# Editing an antibody Fv against a Pseudomonas DUF1987 protein

The target was a DUF1987 domain-containing protein from an unclassified Pseudomonas.

Target sequence: MENFYIEATATSPEVDFRFDQNLLAMKGESYPENAAAFYAPIVQQLREYLGSREDAQITANIALAYFNSSSTKMLFSIFDALDQAAQMGNRVEVNWYHDEEDETIFEFGEELKADFTAIIFNDHAIAS

Starting Fv, numbered sequentially along each chain: VH: QVQLVQSGAEVKKPGASVKVSCKASGYTFTDDYMHWVRQAPGQRPEWMGWINPISGKAKYSQKFQDRVNLTRDTSASTVFMELINLRFEDTAIYYCIRGKDLDPWGQGTLVTVSS VL: EIVLTQSPLSLPVTLGQPASISCRSSQDKKNSDGFILRNWFQQRPGQSPRRLIYKETNRSSGVPDRFSGSGSGTDFTLRISRVEAEDIGVYYCMQLQKGPLTFGQGTRLEIK

Predicted starting complex, target first:
């Protein structure tokens, strides 16, 4: 399966899925005009990759400085895919990065951690 | 809202095969894996395997790996369980189960192996 | 290979009294190497199993609050605070670890 890359825009994050290294990354800001259309190919590629892995060590680095409510639904879909892969025997570690002063992003991360208990969730507060 | 609807009861002779379907609705079919279990009369449920619908990858219990095959048709939102070389002890109710939350179960398909 | 052992296997209970069913896993290493899911199912005569409790303590939608679950280490427990006539059936514990499902022997609950 080929690595999957989307360049960041002003309103959408960079997506860098290095499937050959089991390394997944997203960074930037997320308020695309149509969140479902932007995330549909991302979620599809992610689910195909995760569904093909067994006993893998997978790392996801998520550094979103901002995301709107329609993007939060898509983030739940991404985390659901990661959690399923963990339930099926992969070791899935998620690194959640946020500005140390951004309580909203921190609190959303806590919500994800509570809902998706099979992944290893690491919170990273970053000094600005 | 989420439903798993299985094909109807079957009567088979020893040595035949059976193919049971499980049609999913109320969620995105390719988002969740699907388990299959069977329950012989008076017995506990017994795990047979799972299939991931998006990749088509399946894993089988060691007991069944030589006789069971799990497939899917994504355009029909349907998973299939085929069991070959049927024996009398294969008489059971066969269930599909949505992998996420292990709920719901299909209504079950009685397979009777009789001469 | 994981084995789940339920106790008791037969549970006659007076209507309105509490009931408790325990399940012990033969291998319960909760660690960074794997996720463990533990559920309780109810099977009424002639019906498919119904999920009562998931993740040891969470009640499924539509399940009365007289049902509760708890767990630690190797053991997890289903409790019914006050047994009603509709509770008759067989109760199964289940553990998922790395994909395979393992079920207990079942506990037959009867009103005496």
């Amino acid at each position: 399966m080929e690595n999957f890359y989307i360049e960041a825009t002003a309103t959408s994050p960079e997506v860098d899925f290095r499937f050959d290294q089991n390394l997944l990354a997203m960074k930037g800001e997320s308020y695309p005009e149509n969140a479902a259309a932007f995330y549909a190919p991302i979620v599809q590629q992610l689910r195909e990759y995760l569904g093909s892995r067994e006993d893998a060590q997978i790392t996801a680095n998520i550094a979103l400085a901002y995301f709107n409510s329609s993007s939060t639904k898509m983030l739940f879909s991404i985390f659901d895919a990661l959690d399923q892969a963990a339930q099926m025997g992969n070791r899935v570690e998620v690194n959640w990065y946020h500005d140390e002063e951004d309580e909203t992003i921190f609190e959303f991360g806590e919500e994800l951690k509570a809902d998706f208990t099979a992944i290893i969730f690491n919170d990273h507060a970053i000094a600005s | 809202q989420v439903q798993l609807v299985q094909s109807g009861a079957e009567v088979k002779k020893p040595g035949a095969s059976v193919k049971v379907s499980c049609k999913a609705s109320g969620y995105t079919f390719t988002d969740d894996y699907m388990h299959w279990v069977r329950q012989a009369p008076g017995q506990r449920p017994e795990w047979m395997g799972w299939i991931n619908p998006i990749s088509g990858k399946a894993k089988y219990s060691q007991k069944f790996q030589d006789r069971v095959n799990l497939t899917r048709d994504t355009s029909a939102s349907t998973v299939f369980m085929e069991l070959i070389n049927l024996r009398f002890e294969d008489t059971a109710i066969y269930y599909c189960i949505r992998g996420k939350d292990l709920d719901p179960w299909g209504q079950g398909t009685l397979v009777t192996v009789s001469s | 290979e994981i084995v789940l052992t339920q106790s008791p296997l037969s549970l006659p209970v007076t209507l309105g009294q509490p009931a408790s069913i325990s399940c012990r896993s033969s291998q319960d290493k909760k660690n960074s190497d794997g996720f463990i899911l533990r559920n309780w199912f109810q099977q009424r005569p002639g019906q498919s199993p119904r999920r009562l409790i998931y993740k040891e303590t969470n009640r499924s939608s539509g399940v009365p609050d007289r049902f509760s679950g708890s767990g630690s280490g190797t053991d997890f427990t289903l409790r019914i605070s006050r047994v009603e006539a509709e509770d008759i059936g067989v109760y199964y514990c289940m553990q998922l670890q790395k994909g395979p499902l393992t079920f207990g022997q079942g506990t037959r609950l009867e009103i005496k």

All structures and outcomes here were computed predictions, untested at the bench.

## CDR-H2 and the light-chain loops

In predicted binding, heavy Trp50 to Phe with light Lys55 to Gly was a step backward from the starting baseline. The smaller ring still rested on target Met88, while glycine lost lysine's faint contact with target Asp115 and Thr117. Either edit could have been responsible.

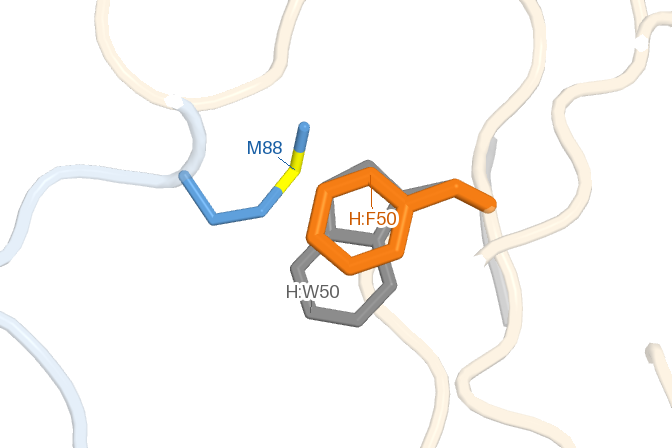
Heavy Trp50 to Phe near target Met88, with the old side chain gray, the new one orange and target residues blue. These views use one predicted model apiece and draw its polar contacts as dashes; the text counts only contacts that most of the models share.

Light Phe35 to Leu with light Gly99 to Leu seemed to strongly disfavor the modelled complex. Phe35 had lain against target Gln87, Thr117 and Ala118, and Gly99 had grazed target Gln87 and Met88. The variant could not be placed reliably, perhaps through losing a flat ring or crowding the glycine site.

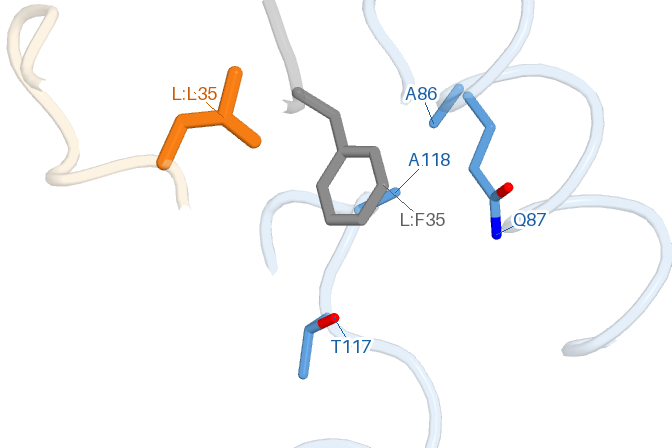
Light Phe35 to Leu, overlaid on the earlier pose, with target Ala86, Gln87, Thr117 and Ala118.

Heavy Ile54 to Phe with heavy Lys59 to Asn left predicted binding essentially unchanged. Phenylalanine kept isoleucine's packing on target Arg47 and Glu48 and also reached Gln44, while asparagine gave up a salt bridge to target Glu54. The effects may have cancelled, or both been small.

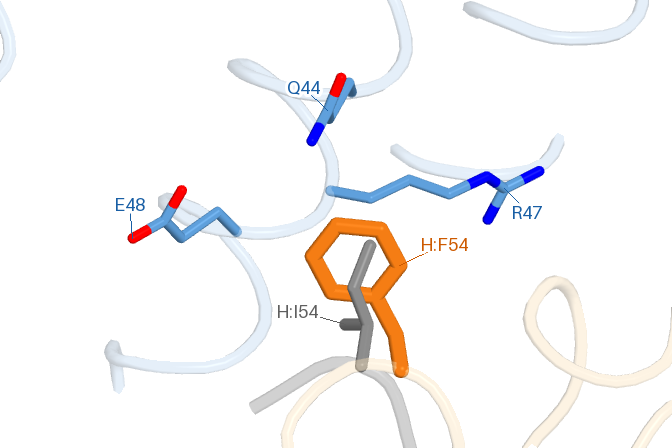
Heavy Ile54 to Phe beside target Gln44, Arg47 and Glu48.

With light Leu96 to Asn and light Gly99 to Ala, predicted affinity fell steeply. Both original residues had brushed target Gln87, Gly99 also Met88, and no dependable binding geometry remained. Such slight contacts explained little, though CDR-L3 may have needed the leucine or glycine for its shape.

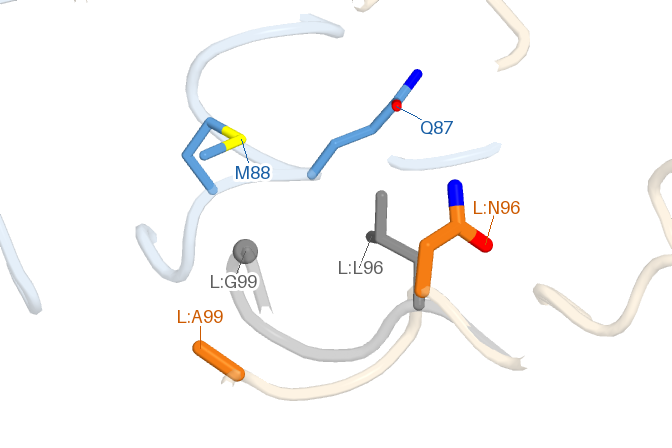
Light Leu96 to Asn and Gly99 to Ala, overlaid on the earlier pose, with target Gln87 and Met88.

## Around target Met88 and Thr117

Heavy Tyr33 to Arg was a large step backward in predicted binding. Tyrosine had packed against target Gln84 and Met88, whereas the arginine variant found no convincing placement. A flexible, charged side chain was probably a poor substitute for a ring against methionine.

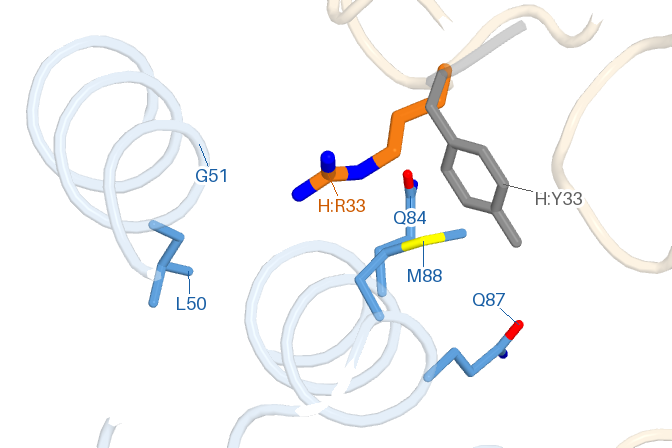
Heavy Tyr33 to Arg among target Leu50, Gly51, Gln84, Gln87 and Met88.

Heavy Trp50 to Leu seemed to leave modelled complex formation about where it was. Leucine only skimmed target Met88, heavy Ile54 lost its packing on target Glu48, and heavy Lys57 lost its salt bridge to target Glu54. A new bridge from light Lys98 to target Asp55 may have compensated.

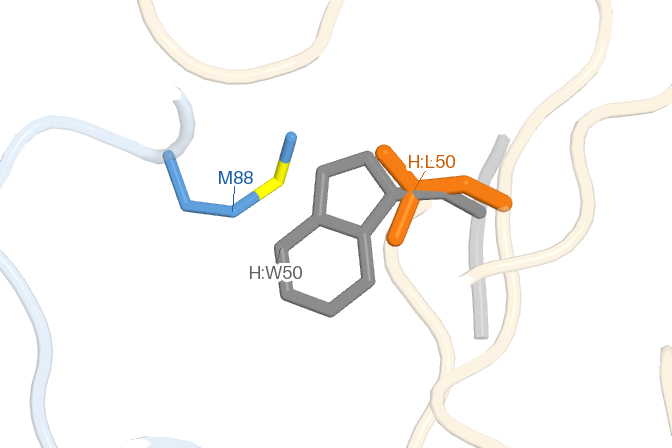
Heavy Trp50 to Leu next to target Met88.

Light Lys55 to Leu greatly weakened predicted binding. Lysine had lightly touched target Asp115 and Thr117, and leucine reached only Thr117. That small difference hardly explained the drop, although a positive charge near the aspartate may have mattered. The starting design remained the baseline.

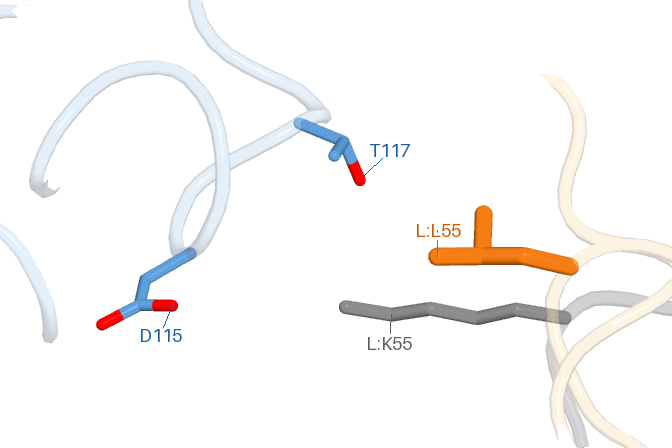
Light Lys55 to Leu near target Asp115 and Thr117.

## Heavy CDRs and light position 35

For heavy Ser55 to Asn, predicted affinity rose, and this variant became the baseline. Both side chains hydrogen-bonded to the backbone of target Gly51, so the contacts did not reveal why the longer amide did better.

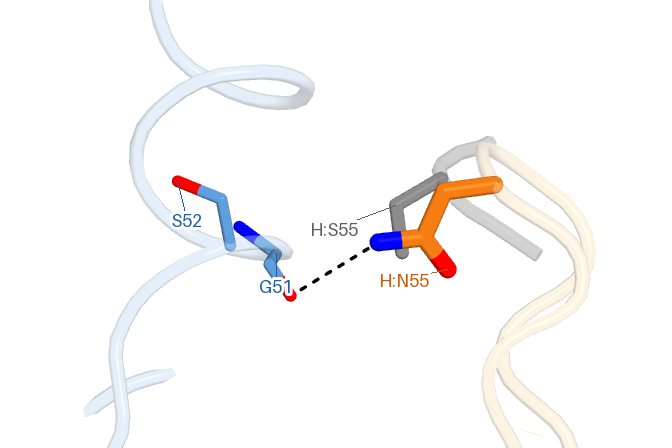
Heavy Ser55 to Asn beside target Gly51 and Ser52.

Heavy Asp32 to Ser with light Phe35 to Tyr improved on the baseline in predicted binding, and both were carried forward. Serine gave up a hydrogen bond to target Gln84 but removed a negative charge close to target Asp80, against which heavy Lys100 now packed. Tyrosine preserved the ring's packing and added a hydrogen bond to target Thr117. Light Lys55 also bonded to Thr117, and light Lys98 gained a salt bridge to target Asp55. Charge relief and the new hydroxyl were both plausible causes, but neither was tested alone.

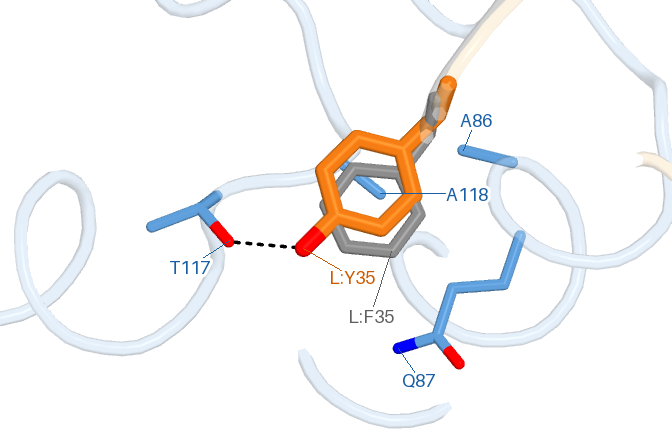
Light Phe35 to Tyr against target Ala86, Gln87, Thr117 and Ala118.

Reverting heavy Asn55 to Ser appeared to strongly disfavor the computed complex. In this baseline, asparagine merely grazed target Glu48, Gly51 and Ser52, while serine grazed Gly51 alone. The preference for asparagine thus held in both backgrounds, though these faint contacts could not account for its size.

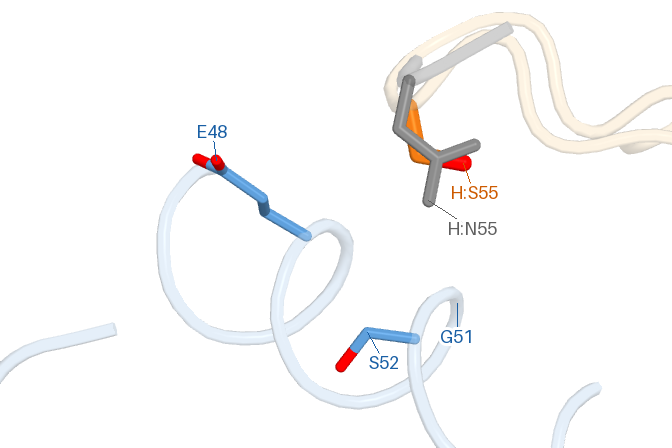
Heavy Asn55 to Ser near target Glu48, Gly51 and Ser52.

Heavy Lys100 to Tyr with light Tyr35 to Phe sharply weakened predicted binding. Tyr100 packed on target Asp80 and Gln84 but replaced the Asp80 salt bridge with a hydrogen bond. Phe35 kept its packing without bonding to target Thr117. Light Lys55 also lost its Thr117 bond, and light Lys98 its links to target Asp55 and Gln87. The lost polar contacts probably mattered, but the two edits could not be separated.

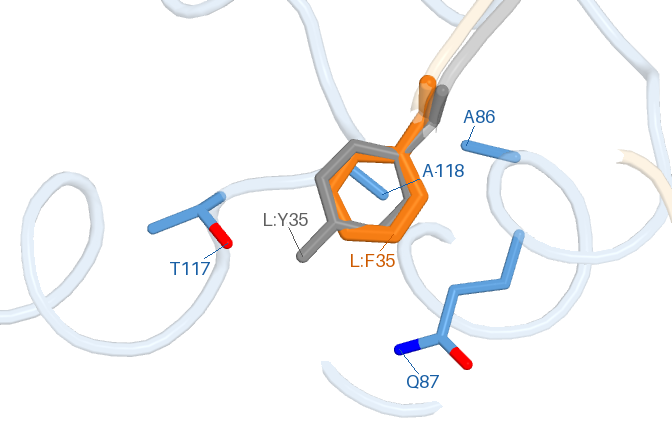
Light Tyr35 to Phe against target Ala86, Gln87, Thr117 and Ala118.

## The lysine contacts and CDR-H1

For heavy Lys57 to Arg, predicted affinity stayed level, and the baseline kept lysine. Arginine preserved the salt bridge to target Glu54 and added a hydrogen bond to the target's Gly51 backbone. Either cation apparently served.

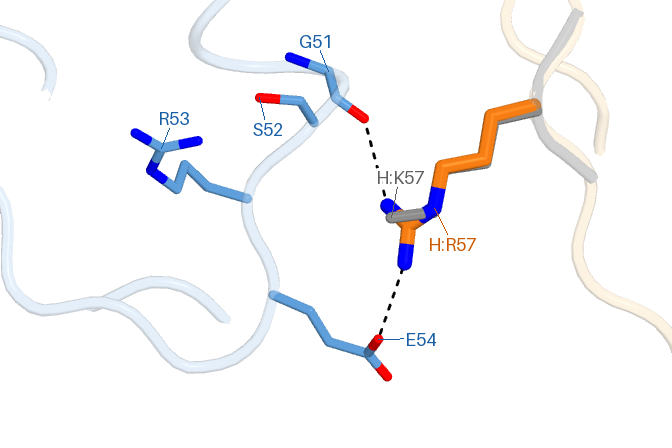
Heavy Lys57 to Arg alongside target Gly51, Ser52, Arg53 and Glu54.

Light Lys55 to Leu with light Leu96 to Asn was a major setback in predicted binding, leaving the complex poorly defined. Lys55 had hydrogen-bonded to target Thr117 and the Asp115 backbone, which a leucine side chain cannot do, and Leu96 had packed on target Gln87. The lysine edit had already hurt alone, so the cost of Asn96 remained uncertain.

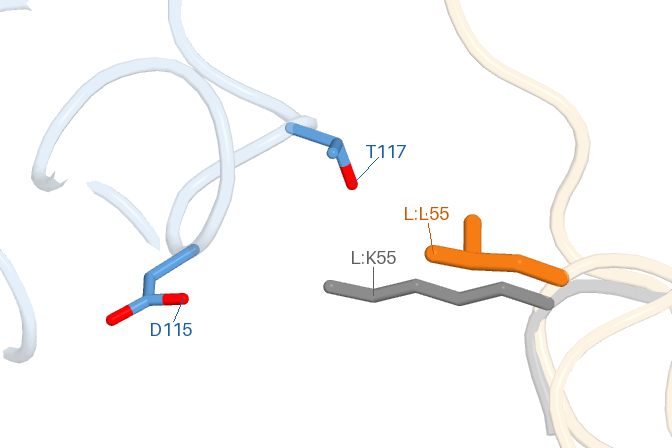
Light Lys55 to Leu, overlaid on the earlier pose, with target Asp115 and Thr117.

Light Lys98 to Gln seemed to heavily disfavor the modelled complex, which had no trustworthy arrangement. Lysine had formed a salt bridge with target Asp55, packed on target Gly89 and made a backbone-to-backbone hydrogen bond with target Gln87. Glutamine could in principle keep that backbone bond, making the missing charge the likelier cause.

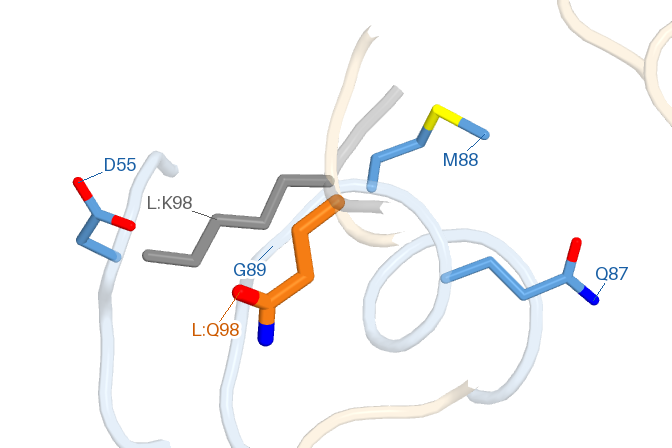
Light Lys98 to Gln, overlaid on the earlier pose, with target Asp55, Gln87, Met88 and Gly89.

Heavy Tyr33 to Thr markedly weakened predicted binding. Threonine lost the packing on target Met88 and only brushed Gln84, while light Lys98 lost its backbone bond to target Gln87. Together with the arginine result, this suggested that the position needed a broad ring.

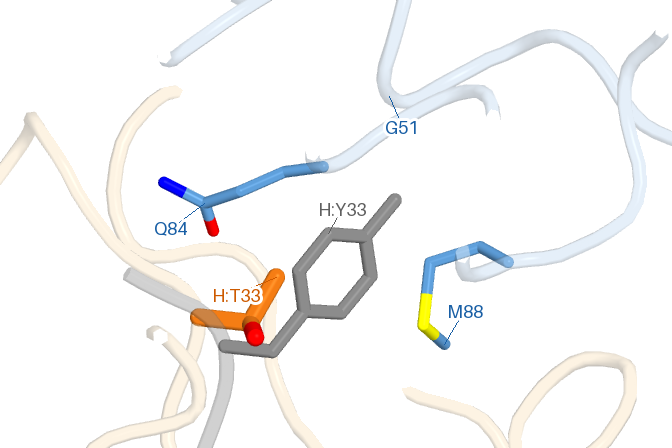
Heavy Tyr33 to Thr near target Gly51, Gln84 and Met88.

## What the predictions favored

The best design carried heavy Asp32 to Ser, heavy Ser55 to Asn and light Phe35 to Tyr. It had a confidently modelled interface and far better predicted binding than the start.

Its sequence: VH: QVQLVQSGAEVKKPGASVKVSCKASGYTFTDSYMHWVRQAPGQRPEWMGWINPINGKAKYSQKFQDRVNLTRDTSASTVFMELINLRFEDTAIYYCIRGKDLDPWGQGTLVTVSS VL: EIVLTQSPLSLPVTLGQPASISCRSSQDKKNSDGYILRNWFQQRPGQSPRRLIYKETNRSSGVPDRFSGSGSGTDFTLRISRVEAEDIGVYYCMQLQKGPLTFGQGTRLEIK

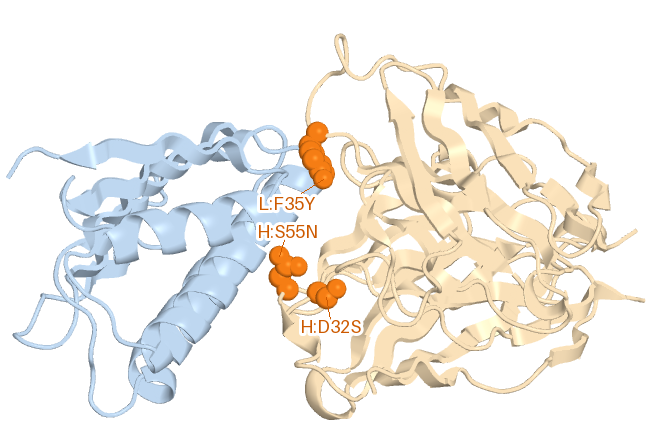
The final complex, with the target pale blue, the Fv pale orange and side chains differing from the start as orange spheres.

The predictions favored rings against the target's Gln87 and Met88 region, flanked by complementary charges. Single edits most clearly supported heavy Tyr33 on target Met88, light Lys98 at target Asp55, light Lys55 by target Asp115 and Thr117, and heavy Asn55 near target Gly51.

Paired edits suggested keeping light Tyr35 on target Thr117, heavy Lys100 at target Asp80, a neutral heavy residue 32, and light Leu96 and Gly99. Heavy Asp31 bridged to target Arg47 but was never varied. Heavy position 50 tolerated leucine, and heavy 57 accepted either lysine or arginine facing target Glu54.

The changes to avoid, by these predictions, were removing the heavy Tyr33 ring, neutralizing light Lys55 or Lys98, and shortening heavy Asn55 to serine.